Engineer: The target is an FxsC-like protein from Micromonosporaceae, possibly a single domain of it: MPNFFLSSAAGDDDSYVRQFFDDLRSRVAAMSADHSAELSFLGTIGSRDAAVPPDMLLRLASCDVFVALTSPRYFRNAACGRQWRIFSDRFRPDGDRSAMLPVAWAVDAATPDFVGTPLTAAQDPPRGLRQLIRLRDLRSTYESFVDELARRIVTVGETAPAPAAEPVGDFSAVPDPFAASSSDPRVHFIVAAAPRQEMDRVRKELVYYGSEARDWAPYLPDTPGSLAGRARQLAADQSLRAEVTALEDVIDHIARARAAHEIVVILCDWWITQLEDYQRLLAEIDRRGLGDTAVLVPASRTDRETMEHLPELRFGLRTTFRQSTRLLQVPLHSDIGTADAFDADLAEVLAEARNRMFRVGGPARSDADEPIVDRPMLHGP

The starting design is a 66-residue minibinder: MKFLYSKAARSRGENYAILIYDDGDKYVIYLFWPAGEREVLIIVPKGDQTLEELAEQVIDQFMDPD

Modelled complex:
Amino acid sequence: MPNFFLSSAAGDDDSYVRQFFDDLRSRVAAMSADHSAELSFLGTIGSRDAAVPPDMLLRLASCDVFVALTSPRYFRNAACGRQWRIFSDRFRPDGDRSAMLPVAWAVDAATPDFVGTPLTAAQDPPRGLRQLIRLRDLRSTYESFVDELARRIVTVGETAPAPAAEPVGDFSAVPDPFAASSSDPRVHFIVAAAPRQEMDRVRKELVYYGSEARDWAPYLPDTPGSLAGRARQLAADQSLRAEVTALEDVIDHIARARAAHEIVVILCDWWITQLEDYQRLLAEIDRRGLGDTAVLVPASRTDRETMEHLPELRFGLRTTFRQSTRLLQVPLHSDIGTADAFDADLAEVLAEARNRMFRVGGPARSDADEPIVDRPMLHGP
Amino acid sequence: MKFLYSKAARSRGENYAILIYDDGDKYVIYLFWPAGEREVLIIVPKGDQTLEELAEQVIDQFMDPD
């Protein structure tokens, strides 16, 4: 009697994925007279997980049906790719693969051809399971979708289950079939901050700085880690290939990135304009025209030295970004008092920049089924 | 499409955003997910509502305040 392995990428959706798993398992159990659905496995996995529970490997080898929750994050997750490969290898090369069920968690994922078309609810616009399970007005559609999927799992599990196999011995050695990557667009984060030794000349609070510009961490101590590292992770979560560049090397990098229609974002310390050499570099960048380049100016709300000098620092930024400020062509994002606010503002900036990039890149894409992905910003009242 | 308006929303303890784009004779409204992704939520004809009123209407229609 039917059971299934649910393959999904770890992320912010994990509680809803668990809710879906429980709902689906319950519906499969209700359609069968035995307890085989209790052998179903929730296989949520992180992209860097190399060692996995032995039960996961056992279930990958023995479950009747593989249900993949597809999304941009799923196809970028190497561990999900390994789960797919392990289950796929249970079949003969010419075998019936009806037991592999891709289900759209999100629509508009760039799905590899060998995966096929993920299942969606019949809606206008088409809706992934992520919308159905979360949104109030979609509850009956969600329930109907779960019922239909459960019927599919039972039918396939009874008529064409995946062949049993031996569990793999080394999960990390399994190739990732999704890794043939990537045409993901590139983003350049320009770190307009200075090493601690330079910052000692202009301010007293030095905890936010390290030996290199990219060590800058304005949300210490509450949020450990560098701002650039946080930006890289946010970009990766949105299917962008991040490159981090220090201010000293930036002028040619911006010109090349813009010529290639790549995204540029400046992560700017409030205090950087108090260092004359750095201020001149930023002013030259502004004079050459920032175009669509966004400038984020983060500082923790608990950084008392910055808050006490904010009028002078704001004046320094306005004077440095004089052309862009006057023309209102580049938004200066300066109300970024927490790491969560930074995440929201950066997400908005990346979404807007990605939308502009597709507009410039032209409408004539040869891959007719590939969705245009735009990364919206969280920007509240 | 041209970005016009955003409004934050909170549903079941999570932060979302509604993003409104101009697409000629209609608005395309995206839902921004906490994981940094977006999807089309609804497409509506342009009408007499302000963008803020439209965003509030969409939030009221689709979001669960708990």

How does it sit on the target?

Analyst: It has no reliable placement, so none of its residues can be assigned a target contact. All structures and binding effects here come from computation rather than measurement.

Engineer: With that design as the reference, what does the loop mutation Pro34→Ser do?

Analyst: It is expected to leave affinity about the same. Serine allows a more flexible backbone than proline, but the binder's position stays uncertain, and the reference stands.

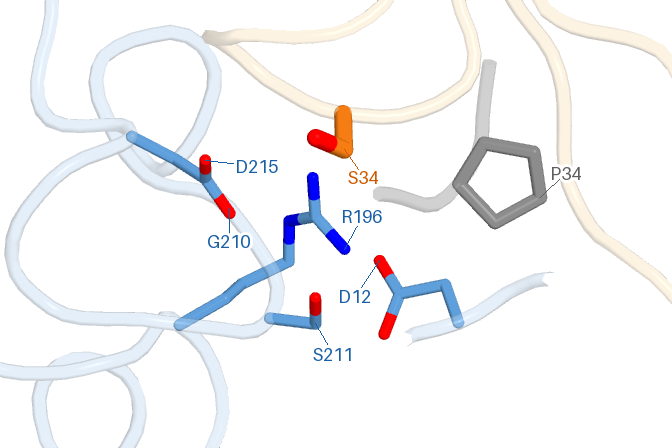
Pro34→Ser, with the old side chain gray, the new one orange, and target residues including Asp12, Arg196 and Ser211 blue. In every panel, a dashed line is a polar contact in that particular model; only those that persist from model to model count as bonds in the text.

Engineer: And Pro34→Gln/Glu39→Lys, in that loop and strand 4?

Analyst: The pair is expected to hurt. It frees the loop and reverses a charge, but there are no dependable contacts to explain the result.

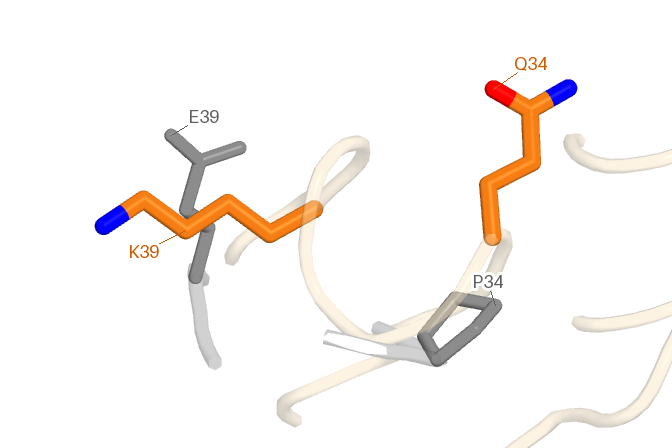
Pro34→Gln/Glu39→Lys, with no target residue near enough to draw.

Engineer: What about Ala8→Val/Tyr16→Val/Pro34→Phe/Val40→Trp, across strands 1, 2 and 4 and the loop?

Analyst: This trial is predicted to diminish binding. The new hydrophobic side chains give the binder no definite site, and their effects cannot be separated.

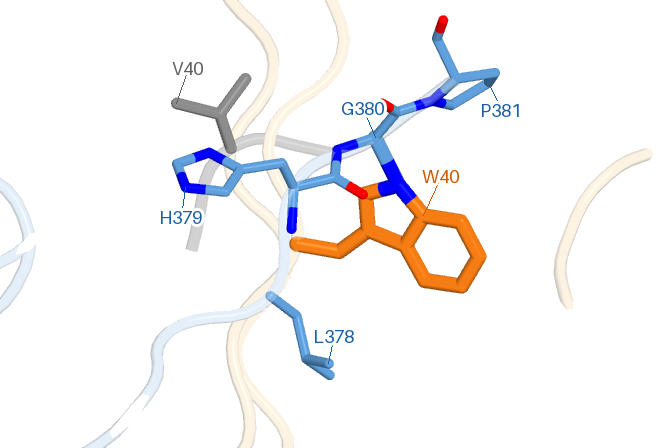
Val40→Trp beside target Leu378, His379, Gly380 and Pro381.

Engineer: How does Glu14→Val/Ala35→Tyr/Glu37→Asp/Glu39→Tyr fare?

Analyst: It is expected to reduce affinity. Strands 2 and 4 each lose an acid, another acid shortens, and the loop gains bulk. With the placement unresolved, the cause is unclear.

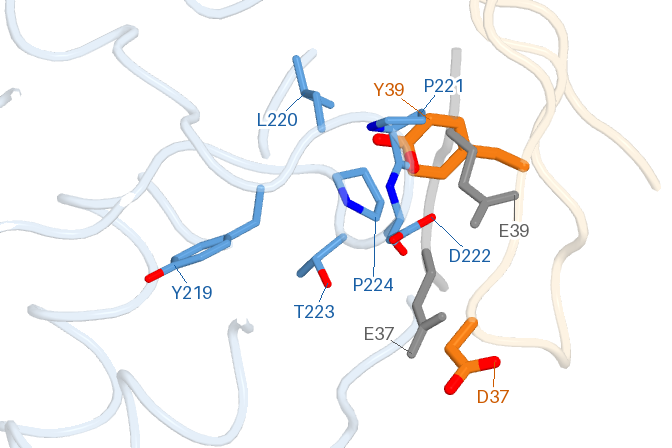
Glu37→Asp/Glu39→Tyr with the target stretch from Tyr219 to Pro224.

Engineer: And Arg12→Ser/Leu19→Phe/Glu37→Asp/Leu41→Ser, in an earlier loop and strands 2 and 4?

Analyst: Together they are expected to hurt. Again, no trustworthy interface shows why.

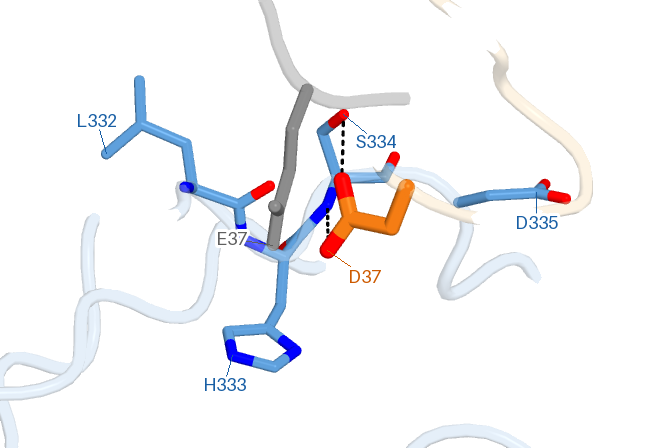
Glu37→Asp near target Leu332, His333, Ser334 and Asp335.

Engineer: What of Arg12→Lys/Leu19→Ile/Glu37→Asp/Glu39→Met, in the same regions?

Analyst: Though mostly conservative, these mutations are predicted to diminish binding, and the binder remains unplaced. Every set replacing Glu37 or Glu39 has fared worse, which may mean those glutamates matter, but neither is changed alone.

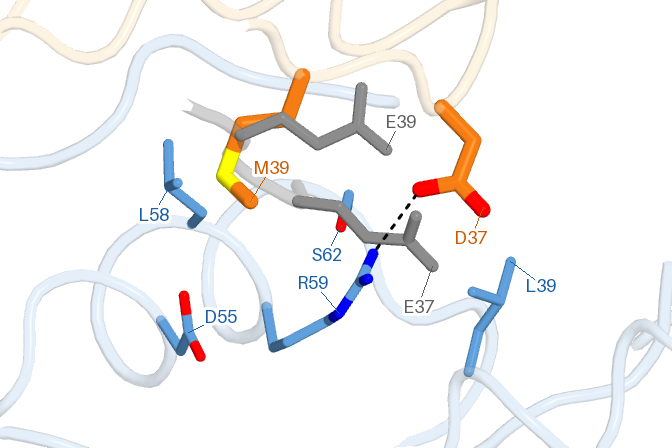
Glu37→Asp/Glu39→Met with target Asp55, Leu58 and Arg59.

Engineer: What happens with Gly36→Glu/Val40→Lys, both in strand 4?

Analyst: Adding these charges is expected to reduce affinity, with no settled pose to suggest a reason. The starting design is still the reference.

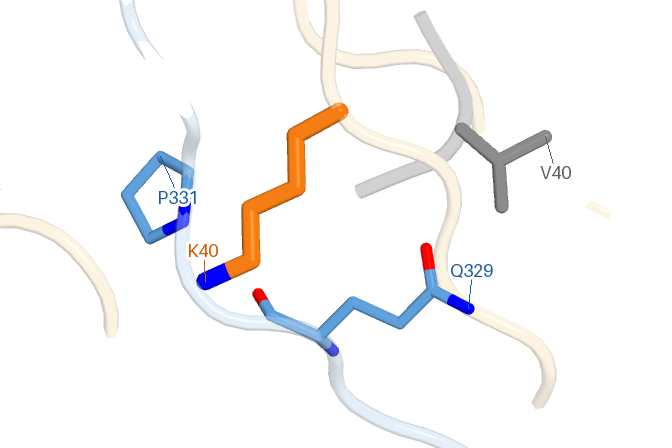
Val40→Lys beside target Gln329 and Pro331.

Engineer: And Ala8→Arg/Trp33→Phe, in strands 1 and 3?

Analyst: This pair is predicted to boost binding and becomes the reference. The binder now has a defined position, with its Phe33 against target Arg130 and Arg134, while its Arg8 makes no lasting contact. Aromatic rings can lie along arginine side chains, and the smaller ring may fit here better than tryptophan, although the trial isolates neither mutation.

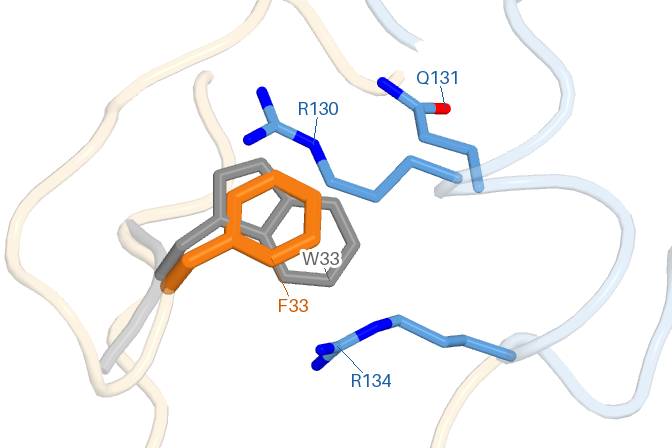
Trp33→Phe with target Arg130, Gln131 and Arg134.

Engineer: On that reference, what does Phe32→Gln do in strand 3?

Analyst: Phe32 has no consistent contact with the target. Replacing it is expected to enhance affinity greatly, and the mutation is carried forward. Gln32 only grazes target Arg196, while elsewhere binder Tyr21 comes to rest on target Pro224. A flexible, polar amide may suit this spot better than a bulky ring, but these modest contacts do not fully explain so large a gain.

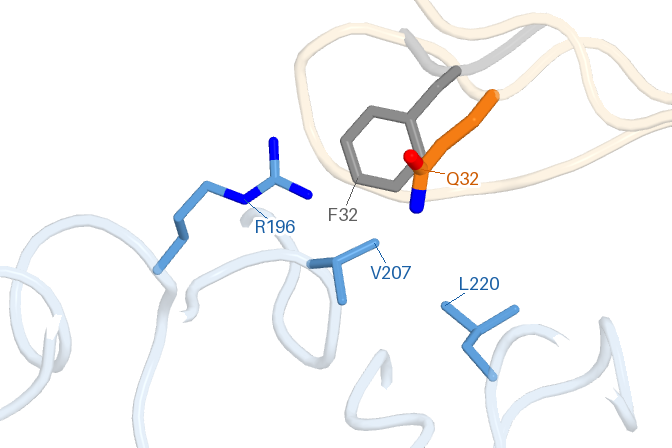
Phe32→Gln with target Arg196, Val207 and Leu220.

Engineer: How about Tyr16→Gln/Leu41→Trp, in strands 2 and 4?

Analyst: Binder Tyr16 hydrogen-bonds to target Arg134, and the backbone of Leu41 to target Arg127. The pair is predicted to diminish binding sharply, so it is dropped. Both bonds persist and Trp41 adds packing against target Leu135, but the binder sits differently. The large indole may force that move, or the tyrosine ring may be missed. An added contact need not improve the whole interface.

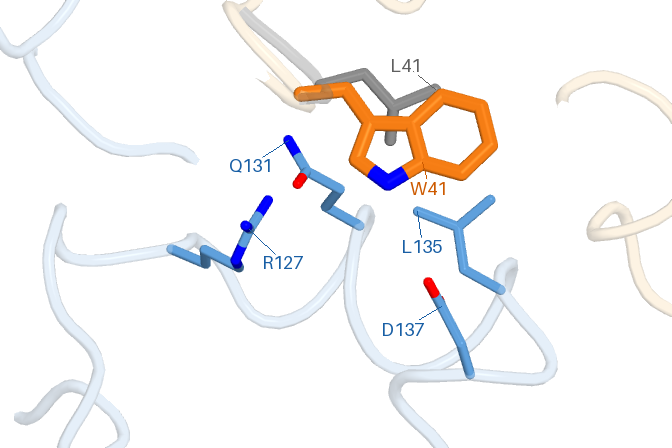
Leu41→Trp with target Arg127, Gln131, Leu135 and Asp137.

Engineer: What about Phe3→Tyr/Arg38→Ile/Ile42→Leu/Gln61→Arg?

Analyst: In strand 1, Phe3 lies against target Pro221. In strand 4, Arg38 rests on target Pro224 and hydrogen-bonds to its backbone, while Ile42 brushes target Pro125. Gln61, in the helix, just reaches target Arg136 and Asp137.

The set is expected to help and becomes the reference. The pose shifts, with Tyr3 still on target Pro221, Ile38 against target Leu220, and Leu42 lightly touching target Pro125 and Arg127. Arg61 forms a salt bridge with target Asp137, which binder Phe62 now also meets. That charge pairing and the hydrophobic contact of Ile38 may outweigh having Arg61 near the target's positive Arg127, though no single mutation can take the credit.

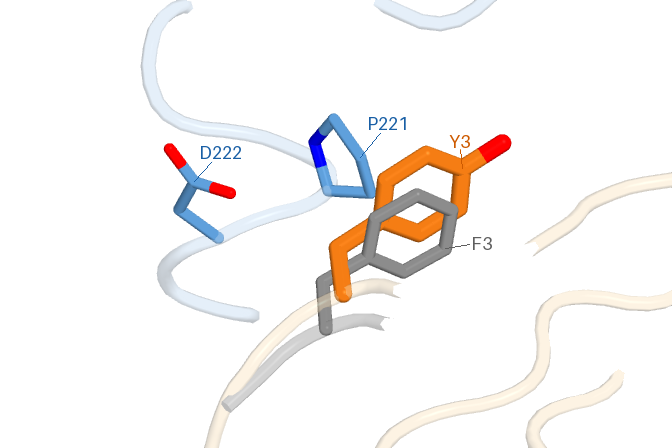
Phe3→Tyr beside target Pro221 and Asp222.

Engineer: And Tyr3→Leu/Met63→Glu?

Analyst: Tyr3 sits on target Pro221, and Met63, in the loop after the helix, skims target Leu135 and Arg136. These mutations are expected to reduce affinity substantially and are not kept.

Leu3 leaves the proline and only brushes target Glu205 and Val207, while Glu63 makes a backbone-to-backbone hydrogen bond with target Arg134. As the binder shifts, its Arg12 gains contacts with target Tyr16 and Gln19. However, binder Glu14 loses its hydrogen bond to target Tyr16 and approaches the target's negative Asp13. Binder Tyr16 also loses its bond to target Arg134, and binder Leu31 leaves target Leu135. Either the lost ring or the added charge could drive this rearrangement.

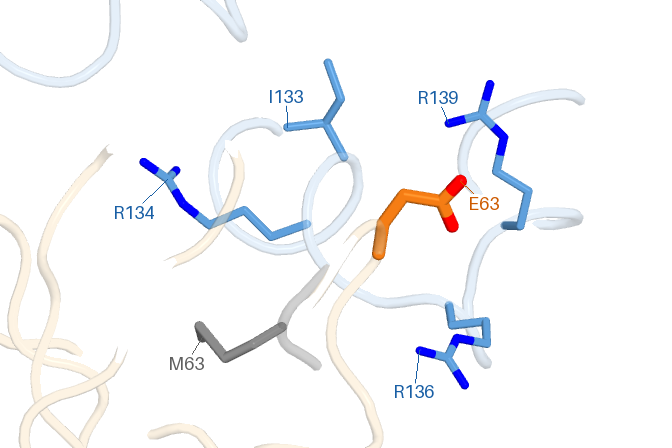
Met63→Glu with target Ile133, Arg134, Arg136 and Arg139.

Engineer: What does Gly36→Tyr/Phe62→Tyr do, in strand 4 and the helix?

Analyst: Gly36 lightly touches target Arg196, Tyr209 and Gly210. Phe62 nestles against target Leu135, Asp137 and Leu138, with a backbone-to-backbone hydrogen bond to Arg136. The pair is expected to hurt considerably, so the reference stands.

Tyr62 keeps those contacts, but Tyr36 finds no stable partner. The pose shifts, and even easing the repulsion between binder Arg61 and target Arg127 does not compensate. Position 36 may need glycine's small size or flexibility, which would fit the earlier glutamate trial, but both trials include another mutation.

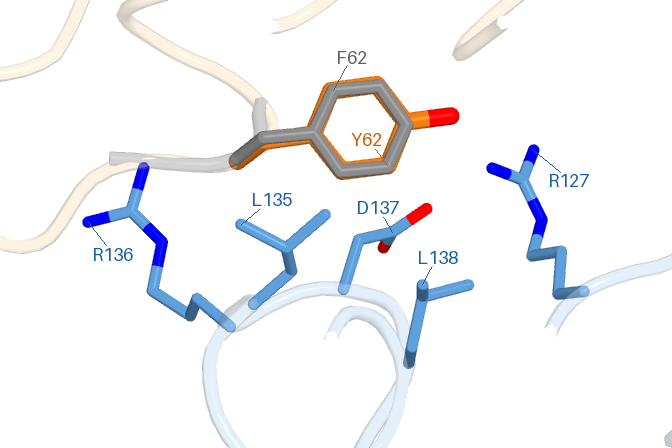
Phe62→Tyr with target Arg127, Leu135, Arg136, Asp137 and Leu138.

Engineer: Which design is best overall?

Analyst: The one carrying Phe3→Tyr/Ala8→Arg/Phe32→Gln/Trp33→Phe/Arg38→Ile/Ile42→Leu/Gln61→Arg. Its interface is confidently modelled, and it is predicted to bind far better than the start.

Its sequence is: MKYLYSKRARSRGENYAILIYDDGDKYVIYLQFPAGEIEVLLIVPKGDQTLEELAEQVIDRFMDPD

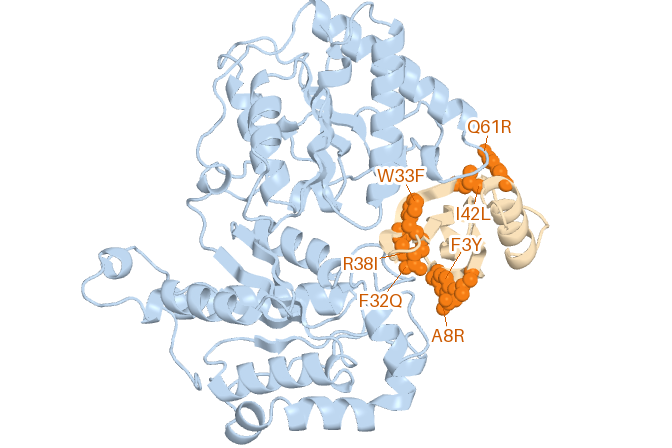
The whole final complex, with the target pale blue, the binder pale orange, and side chains that differ from the start as orange spheres.

Engineer: What does this target want from a binder?

Analyst: Along its arginine-rich surface, the predictions favor aromatic rings and acids. Binder Phe33 lies on target Arg130 and Arg134, and binder Tyr16 and Glu14 both engage Arg134. Binder Glu37 and Glu39 form salt bridges with Arg130, and Glu37 also pairs with target Arg73. Nearby, the binder's hydrophobic Leu31 and Phe62 cover target Leu135, and its positive Arg61 meets target Asp137.

Along the target loop from Leu220 to Pro224, they favor rings and nonpolar side chains, supplied by binder Tyr3, Leu19, Tyr21, Tyr30 and Ile38. The clearest single preference is glutamine over phenylalanine at binder position 32, which in the final model hydrogen-bonds to the backbone of target Val207.

Less certainly, because the mutations come in groups, the predictions argue against bulk at binder positions 36 and 41, removing the rings at 3 and 16, an acid at 63, and replacing the glutamates at 37 and 39.